# Review of a nanobody against an Spx/MgsR family regulator

The starting nanobody covers a short helical stretch and its neighbouring loops on an Spx/MgsR family RNA polymerase-binding regulatory protein from Myxococcota. This surface offers a methionine, polar side chains and accessible backbone. All structures and binding outcomes here are computed predictions, with no experimental measurement behind them.

Target sequence: MPKATLYWKSTCTSCRDARSALRDKGVAVDEINYAKSGLDEATVRAIVTAVGSVAAVLNTRHAIAKEQGWGEMPPSVDEFCRAASEEVNLLRRPILLRGKTILVGFDKSNRDRWAALD

Starting nanobody: EVQLVESGGGLVQPGRSLTLSCAASGFTVSDSLTGWYRQAPGKQRELVAAIVKKRTLYADSVKGRFTISRDNAKNSIYLQMNSLRPEDTALYYCAKIGGKLENYNYYSEAAYWGQGTQVTVSS

Predicted structure:
């Protein structure tokens, strides 16, 4: 079984809810809490590579994303990784990676996918 | 009602320049992802250039030769085409682009199109 990694912020309610859901189901994960440290550029790049696109992990509601039109025209991988390493709220959260399973965000649109984890 | 009206096409010799204009109504160009597509005979319609906020995107085949711009007061977008080549011959469309435009998706569908203006580059 592939090792699961959960990127989460302990200060974020949806992240705590997702973490609790995983723990209640006994899902084994490597939990990476980045609330204090943020994520460095290399780690953000690894996340983008695993997910497959900037658009999939970009928080389009962030002021920087709105000002720059990133919701309509996502930045390059390099530009996003630099920006998110300095402003980690540009990255959607939480993010679960387990082999081919990718979950980004914990909201109404994907709760069933989180609940289906074994 | 969203409308896009292109003008400025014509027949020109290789190496010359043209400026295409697009008058938009029914939406505000300064708040929108807009751009130019072209369709050559027998080919798929392709994105040429796009603009949103202060950011622009160009197809590789036109980088350094074409410049997209916009005039918010006239609610218009423009395409300056320099160093024209025969392979730039196409029907050029102004577009309001819906959804998002990813870096390698030159074939994204626009939400609204103009009627197009013909550019023919021939000796």
């Amino acid at each position: 079984m592939p090792k699961a990694t959960l990127y989460w912020k302990s200060t974020c309610t949806s992240c705590r809810d997702a973490r609790s859901a995983l723990r209640d189901k006994g899902v084994a994960v490597d939990e990476i809490n980045y609330a204090k440290s943020g994520l460095d550029e290399a780690t953000v790049r690894a996340i983008v590579t695993a997910v497959g696109s900037v658009a999939a992990v970009l928080n389009t509601r962030h002021a920087i994303a709105k000002e720059q039109g990133w919701g309509e025209m996502p930045p390059s991988v390099d530009e996003f990784c630099r920006a998110a390493s300095e402003e980690v709220n540009l990255l959607r959260r939480p993010i679960l990676l387990r082999g081919k399973t990718i979950l980004v965000g914990f909201d109404k649109s994907n709760r069933d996918r989180w609940a289906a984890l074994d | 009602e969203v409308q896009l009206v292109e003008s400025g096409g014509g027949l020109v010799q290789p190496g010359r320049s043209l400026t295409l204009s697009c008058a938009a109504s029914g939406f505000t160009v300064s708040d929108s992802l807009t751009g130019w597509y072209r369709q050559a005979p027998g080919k798929q319609r392709e994105l040429v250039a796009a603009i949103v906020k202060k950011r622009t995107l160009y197809a590789d085949s036109v980088k350094g030769r074409f410049t997209i711009s916009r005039d918010n007061a006239k609610n218009s977008i423009y395409l300056q085409m320099n160093s024209l080549r025969p392979e730039d011959t196409a029907l050029y469309y102004c577009a309001k682009i819906g959804g998002k435009l990813e870096n390698y998706n030159y074939y994204s569908e626009a939400a609204y199109w103009g009627q197009g203006t013909q550019v023919t580059v021939s000796s």

Numbering runs sequentially along each chain, without an antibody scheme. In the starting design, the first reference, binder CDR2 residues V52, K53, R55 and L57 cover the target segment from Q68 to P74. Binder L33 in CDR1 and K100 and L101 in CDR3 meet target E72.

## Trial 1: L33K

L33K in CDR1 is a large predicted loss. The leucine rests against target E72, whereas the lysine variant cannot be placed reliably. Despite the nearby negative charge, the site seems to prefer nonpolar packing.

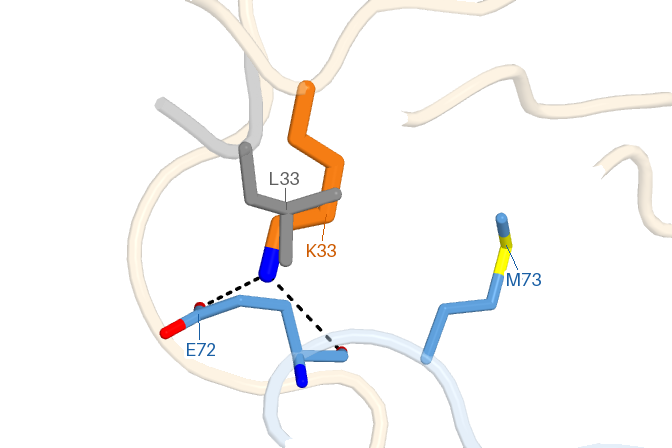
L33K with target E72 and M73, showing the old side chain in gray, the new in orange and target residues in blue. Throughout, dashed lines are the polar contacts of just the one model drawn; a bond that most other predictions lack is treated as absent in the text.

## Trial 2: R55K

R55K in CDR2 is inferior by the score. The arginine lies against target Q68, W70 and M73 and hydrogen-bonds to the backbone of M73 and P74. Lysine keeps the charge but yields no dependable pose, suggesting that arginine's flat group of hydrogen-bond donors matters.

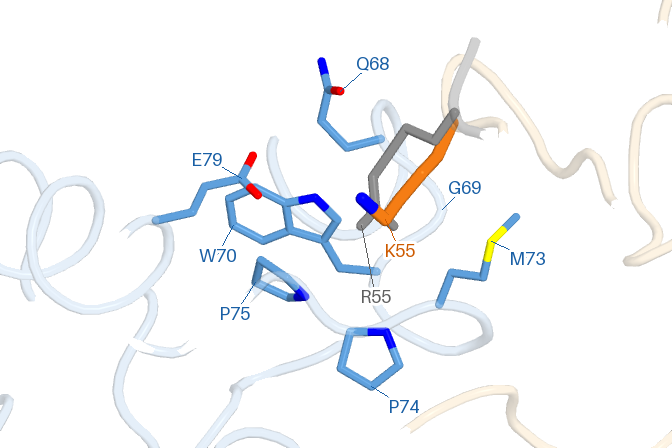
R55K with target Q68, W70, M73 and P74.

## Trial 3: T56M

T56M in CDR2 scores about level with the reference and is not kept. Either side chain only grazes target M73.

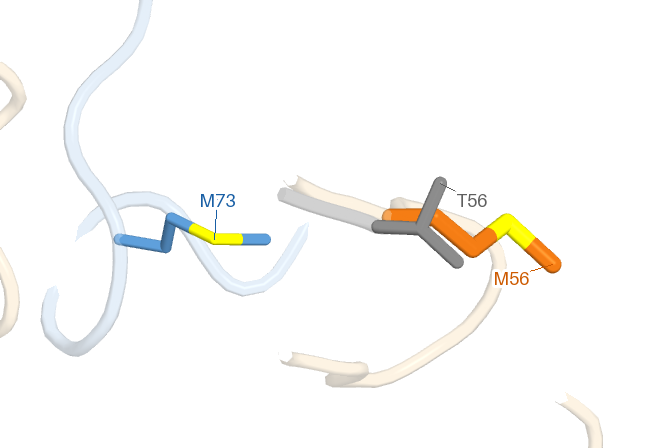
T56M with target M73.

## Trial 4: A50G/R55Y

The calculation strongly disfavors A50G/R55Y. Binder A50 only brushes target M73, while R55 supplies backbone hydrogen bonds, and the variant's placement is uncertain. Tyrosine probably cannot reproduce those bonds and glycine may loosen CDR2, but the effects are not separated.

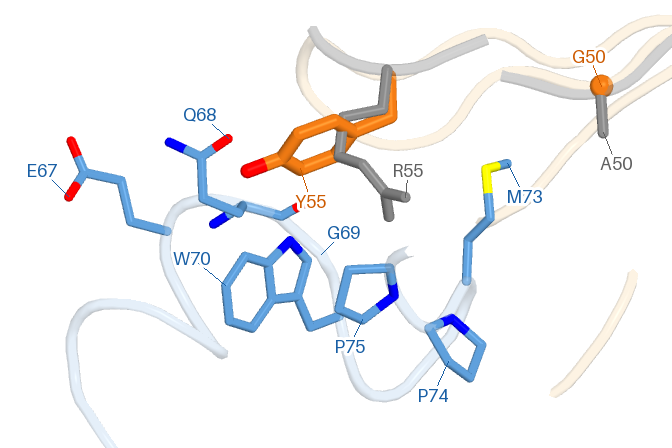
A50G/R55Y laid onto the earlier pose, with target Q68, W70, M73 and P74.

## Trial 5: K53N

K53N in CDR2 gives a predicted loss. Lysine lies along target Q68, and the shorter, neutral asparagine may not reach as well, though no trustworthy pose is available to show this.

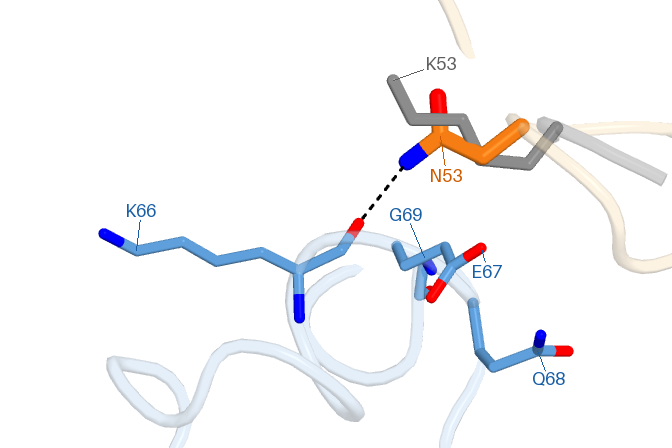
K53N with target K66 through G69.

## Trial 6: R55L/E102M

R55L/E102M is far inferior by the score, and its binding mode is unresolved. Binder E102 in CDR3 only skims target S53, A55 and P74. Leucine's inability to make the R55 hydrogen bonds is a plausible cause, although neither substitution is tested alone.

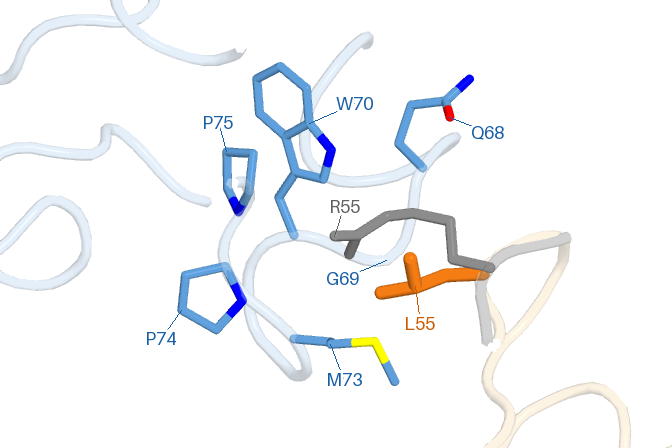
R55L laid onto the earlier pose, with target Q68, W70, M73 and P74.

## Trial 7: E102D

E102D brings no appreciable predicted change, so the reference stands. The shorter acid gives up faint contacts with target S53, A55 and P74, which apparently contribute little.

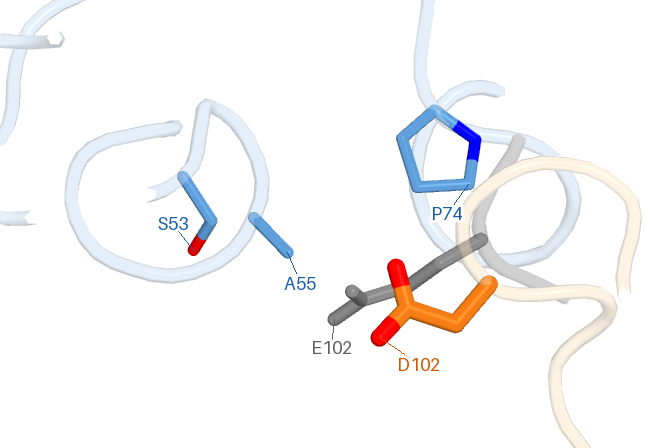
E102D with target S53, A55 and P74.

## Trial 8: K53S/N103L

K53S/N103L produces a large predicted loss, with no reliable placement. Serine replaces the lysine that meets target Q68, while binder N103 in CDR3 has no stable contact to lose. Shortening residue 53 may hurt, as in trial 5, but the leucine could also contribute.

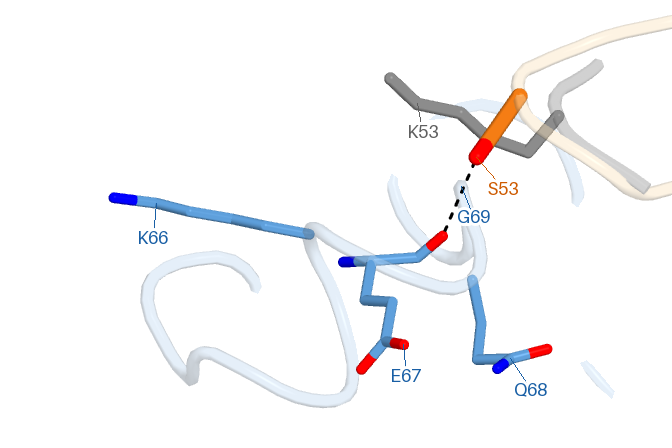
K53S with target K66 through G69.

## Trial 9: Y106F

Y106F in CDR3 is favored by the calculation and becomes the reference. Neither ring touches the target consistently, but binder R55 gains a hydrogen bond to the target Q68 backbone, and binder L101 now meets target M73. Removing the hydroxyl may act indirectly, by changing how CDR3 settles.

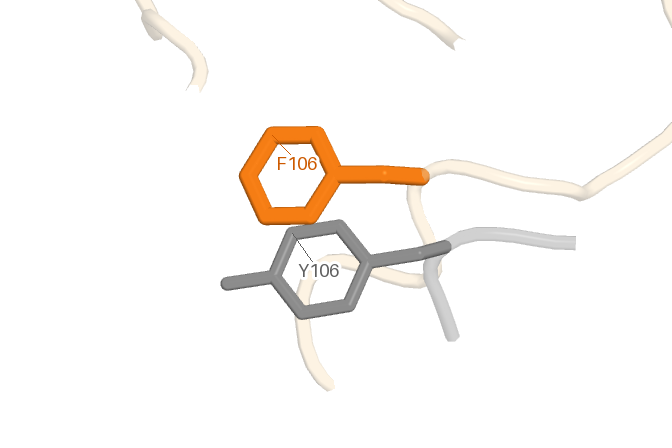
Y106F, with no target residue near enough to draw.

## Trial 10: A111Q

A111Q in CDR3 is inferior by the score and is set aside. Neither residue engages the target steadily. Binder K53 gains contact with target G69, while binder R55 trades its bond to the target Q68 backbone for a salt bridge with target E79. That exchange may be unfavorable, but the contacts do not explain its origin.

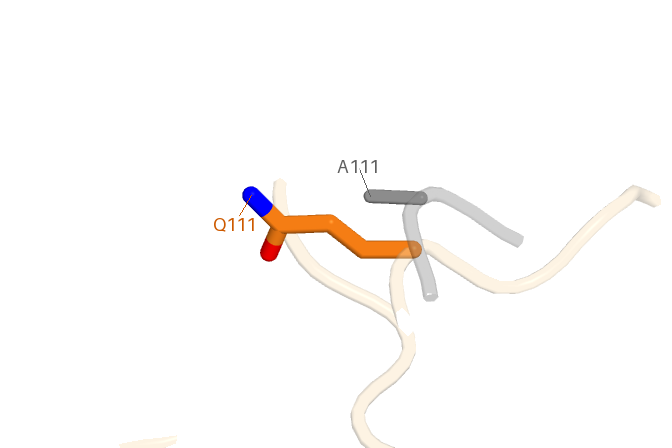
A111Q, with no target residue near enough to draw.

## Trial 11: L101K

The calculation is about neutral on L101K in CDR3, which is not adopted. The pose shifts, and residue 101 loses its backbone hydrogen bond with target E72 and its packing against target M73. Binder E102 also leaves target A55. Why these losses cost so little is unclear.

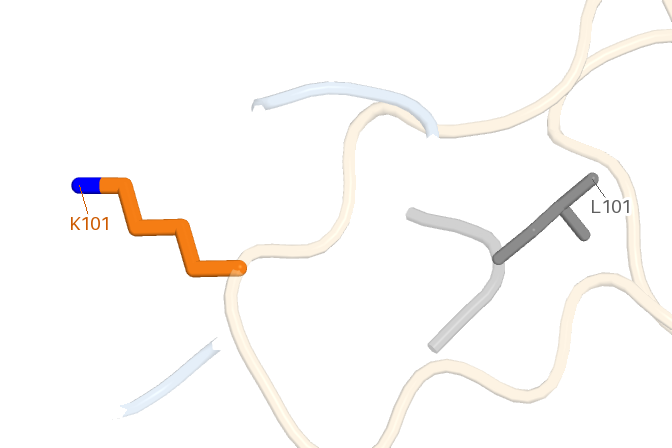
L101K, with the old binder laid onto the new pose and no target residue near enough to draw.

## Trial 12: V52Q/R55L

V52Q/R55L is heavily disfavored by the calculation, leaving no credible pose. A polar amide replaces the valine seated against target G69 and M73, and leucine cannot make arginine's bonds to the target Q68 and M73 backbone. Either could undermine the CDR2 interface.

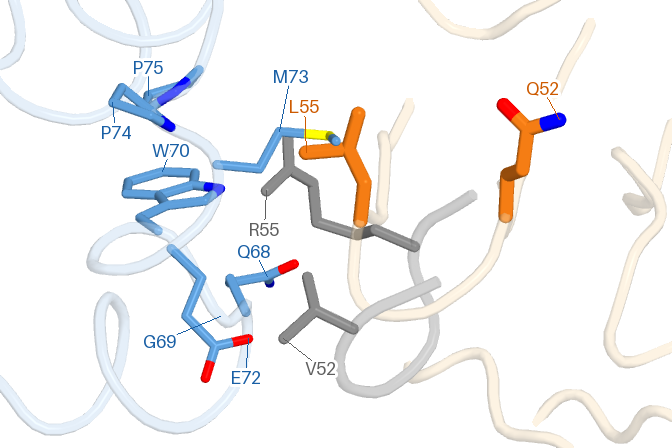
V52Q/R55L with target Q68, G69, W70, E72 and M73.

## Trial 13: S108W

S108W in CDR3 is a large predicted gain and joins Y106F in the reference. Serine makes no lasting contact, whereas tryptophan hydrogen-bonds to the target E72 backbone and lies against target M73. An indole, with its broad face and NH donor, seems well suited to both roles.

The pose also shifts. Binder L101 moves from target E72 and M73 to target A55 and A56, binder E102 leaves A55, and binder Y104 reaches target V51. This rearrangement may supply part of the gain.

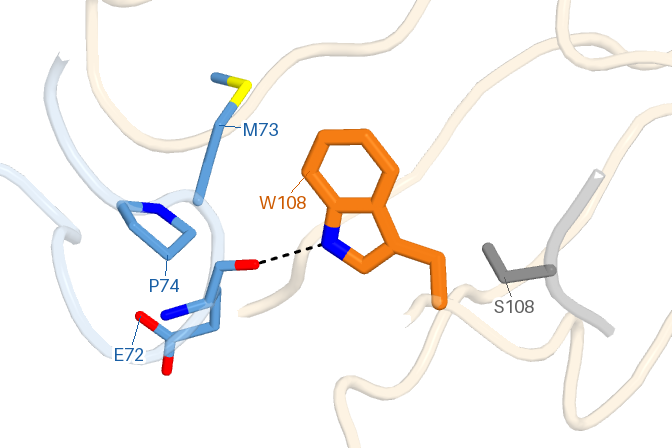
S108W with target E72, M73 and P74, the old binder laid onto the new pose.

## Trial 14: V52D/F106K

By the score, V52D/F106K is far inferior, and it cannot be positioned with confidence. In the reference, binder V52 sits against target G69, E72 and M73, and binder F106 now rests on target A55 and P74. Both substitutions put charge into packing sites, and aspartate may also repel target E72. Their separate costs are unknown.

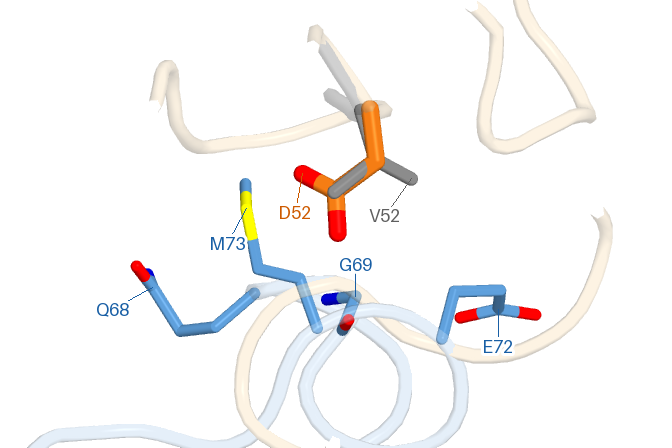
V52D laid onto the earlier pose, with target Q68, G69, E72 and M73.

## Trial 15: G99P/A111Q

G99P/A111Q in CDR3 is superior by the score, and both substitutions enter the reference. Proline packs against target G71 and E72, where glycine has no persistent contact, and it may stiffen the loop. Binder Q111 still lacks a steady partner. Given trial 10, proline is the likelier contributor, but it is never tested alone and the background has changed.

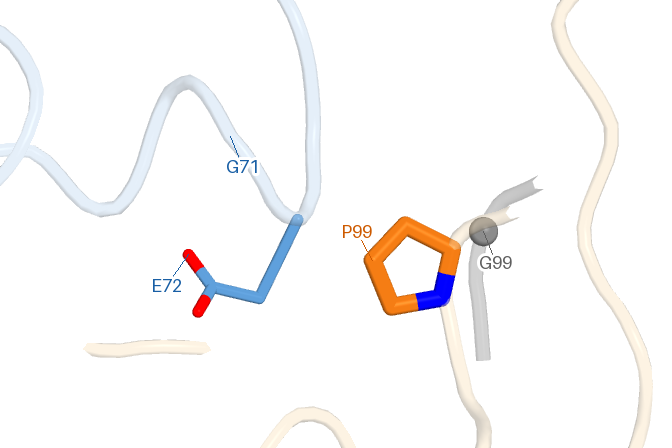
G99P with target G71 and E72.

## Trial 16: W108V

W108V is a predicted loss, so tryptophan stays. Valine only grazes target E72, without the backbone hydrogen bond or the packing against target M73, and binder V52 also loses contact with E72. A small hydrophobic side chain appears insufficient here.

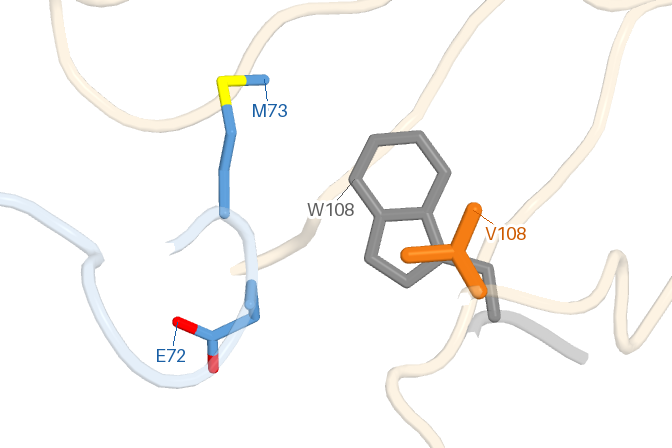
W108V with target E72 and M73.

## What the target wants from a binder

The best design is G99P/Y106F/S108W/A111Q, from trial 15. It is far superior to the start by the score, and its interface is predicted with confidence.

Final nanobody: EVQLVESGGGLVQPGRSLTLSCAASGFTVSDSLTGWYRQAPGKQRELVAAIVKKRTLYADSVKGRFTISRDNAKNSIYLQMNSLRPEDTALYYCAKIGPKLENYNFYWEAQYWGQGTQVTVSS

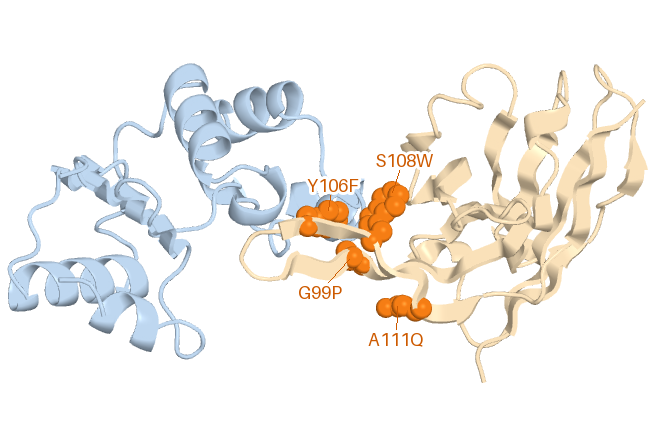
The final complex, with the target pale blue, the binder pale orange and side chains that differ from the start as orange spheres.

The predictions favor surrounding target E72 and M73 with packing side chains while hydrogen-bonding to the nearby backbone. Binder L33, V52, L57 and P99 supply nonpolar surface, and the long K53 reaches target Q68. Two binder residues combine packing with bonds to this backbone: R55 to target Q68, M73 and P74, and W108 to target E72.

CDR3 extends the modelled interface with hydrophobic and aromatic residues. Binder L101 covers target A55 and A56, and binder F106 covers target A55 and P74. Binder Y104 lies against target A56, I102 and V104 and hydrogen-bonds with target S53 and V104, though no trial probes it.

On the binder, the calculation disfavors every variant that replaces R55 or shortens K53, as well as lysine at 33 and a small residue at 108. Polar or charged residues at 52 and lysine at 106 also look unfavorable, though that evidence comes only from paired substitutions. T56M, E102D and L101K are tolerated without predicted benefit, but all precede the pose change that accompanies W108.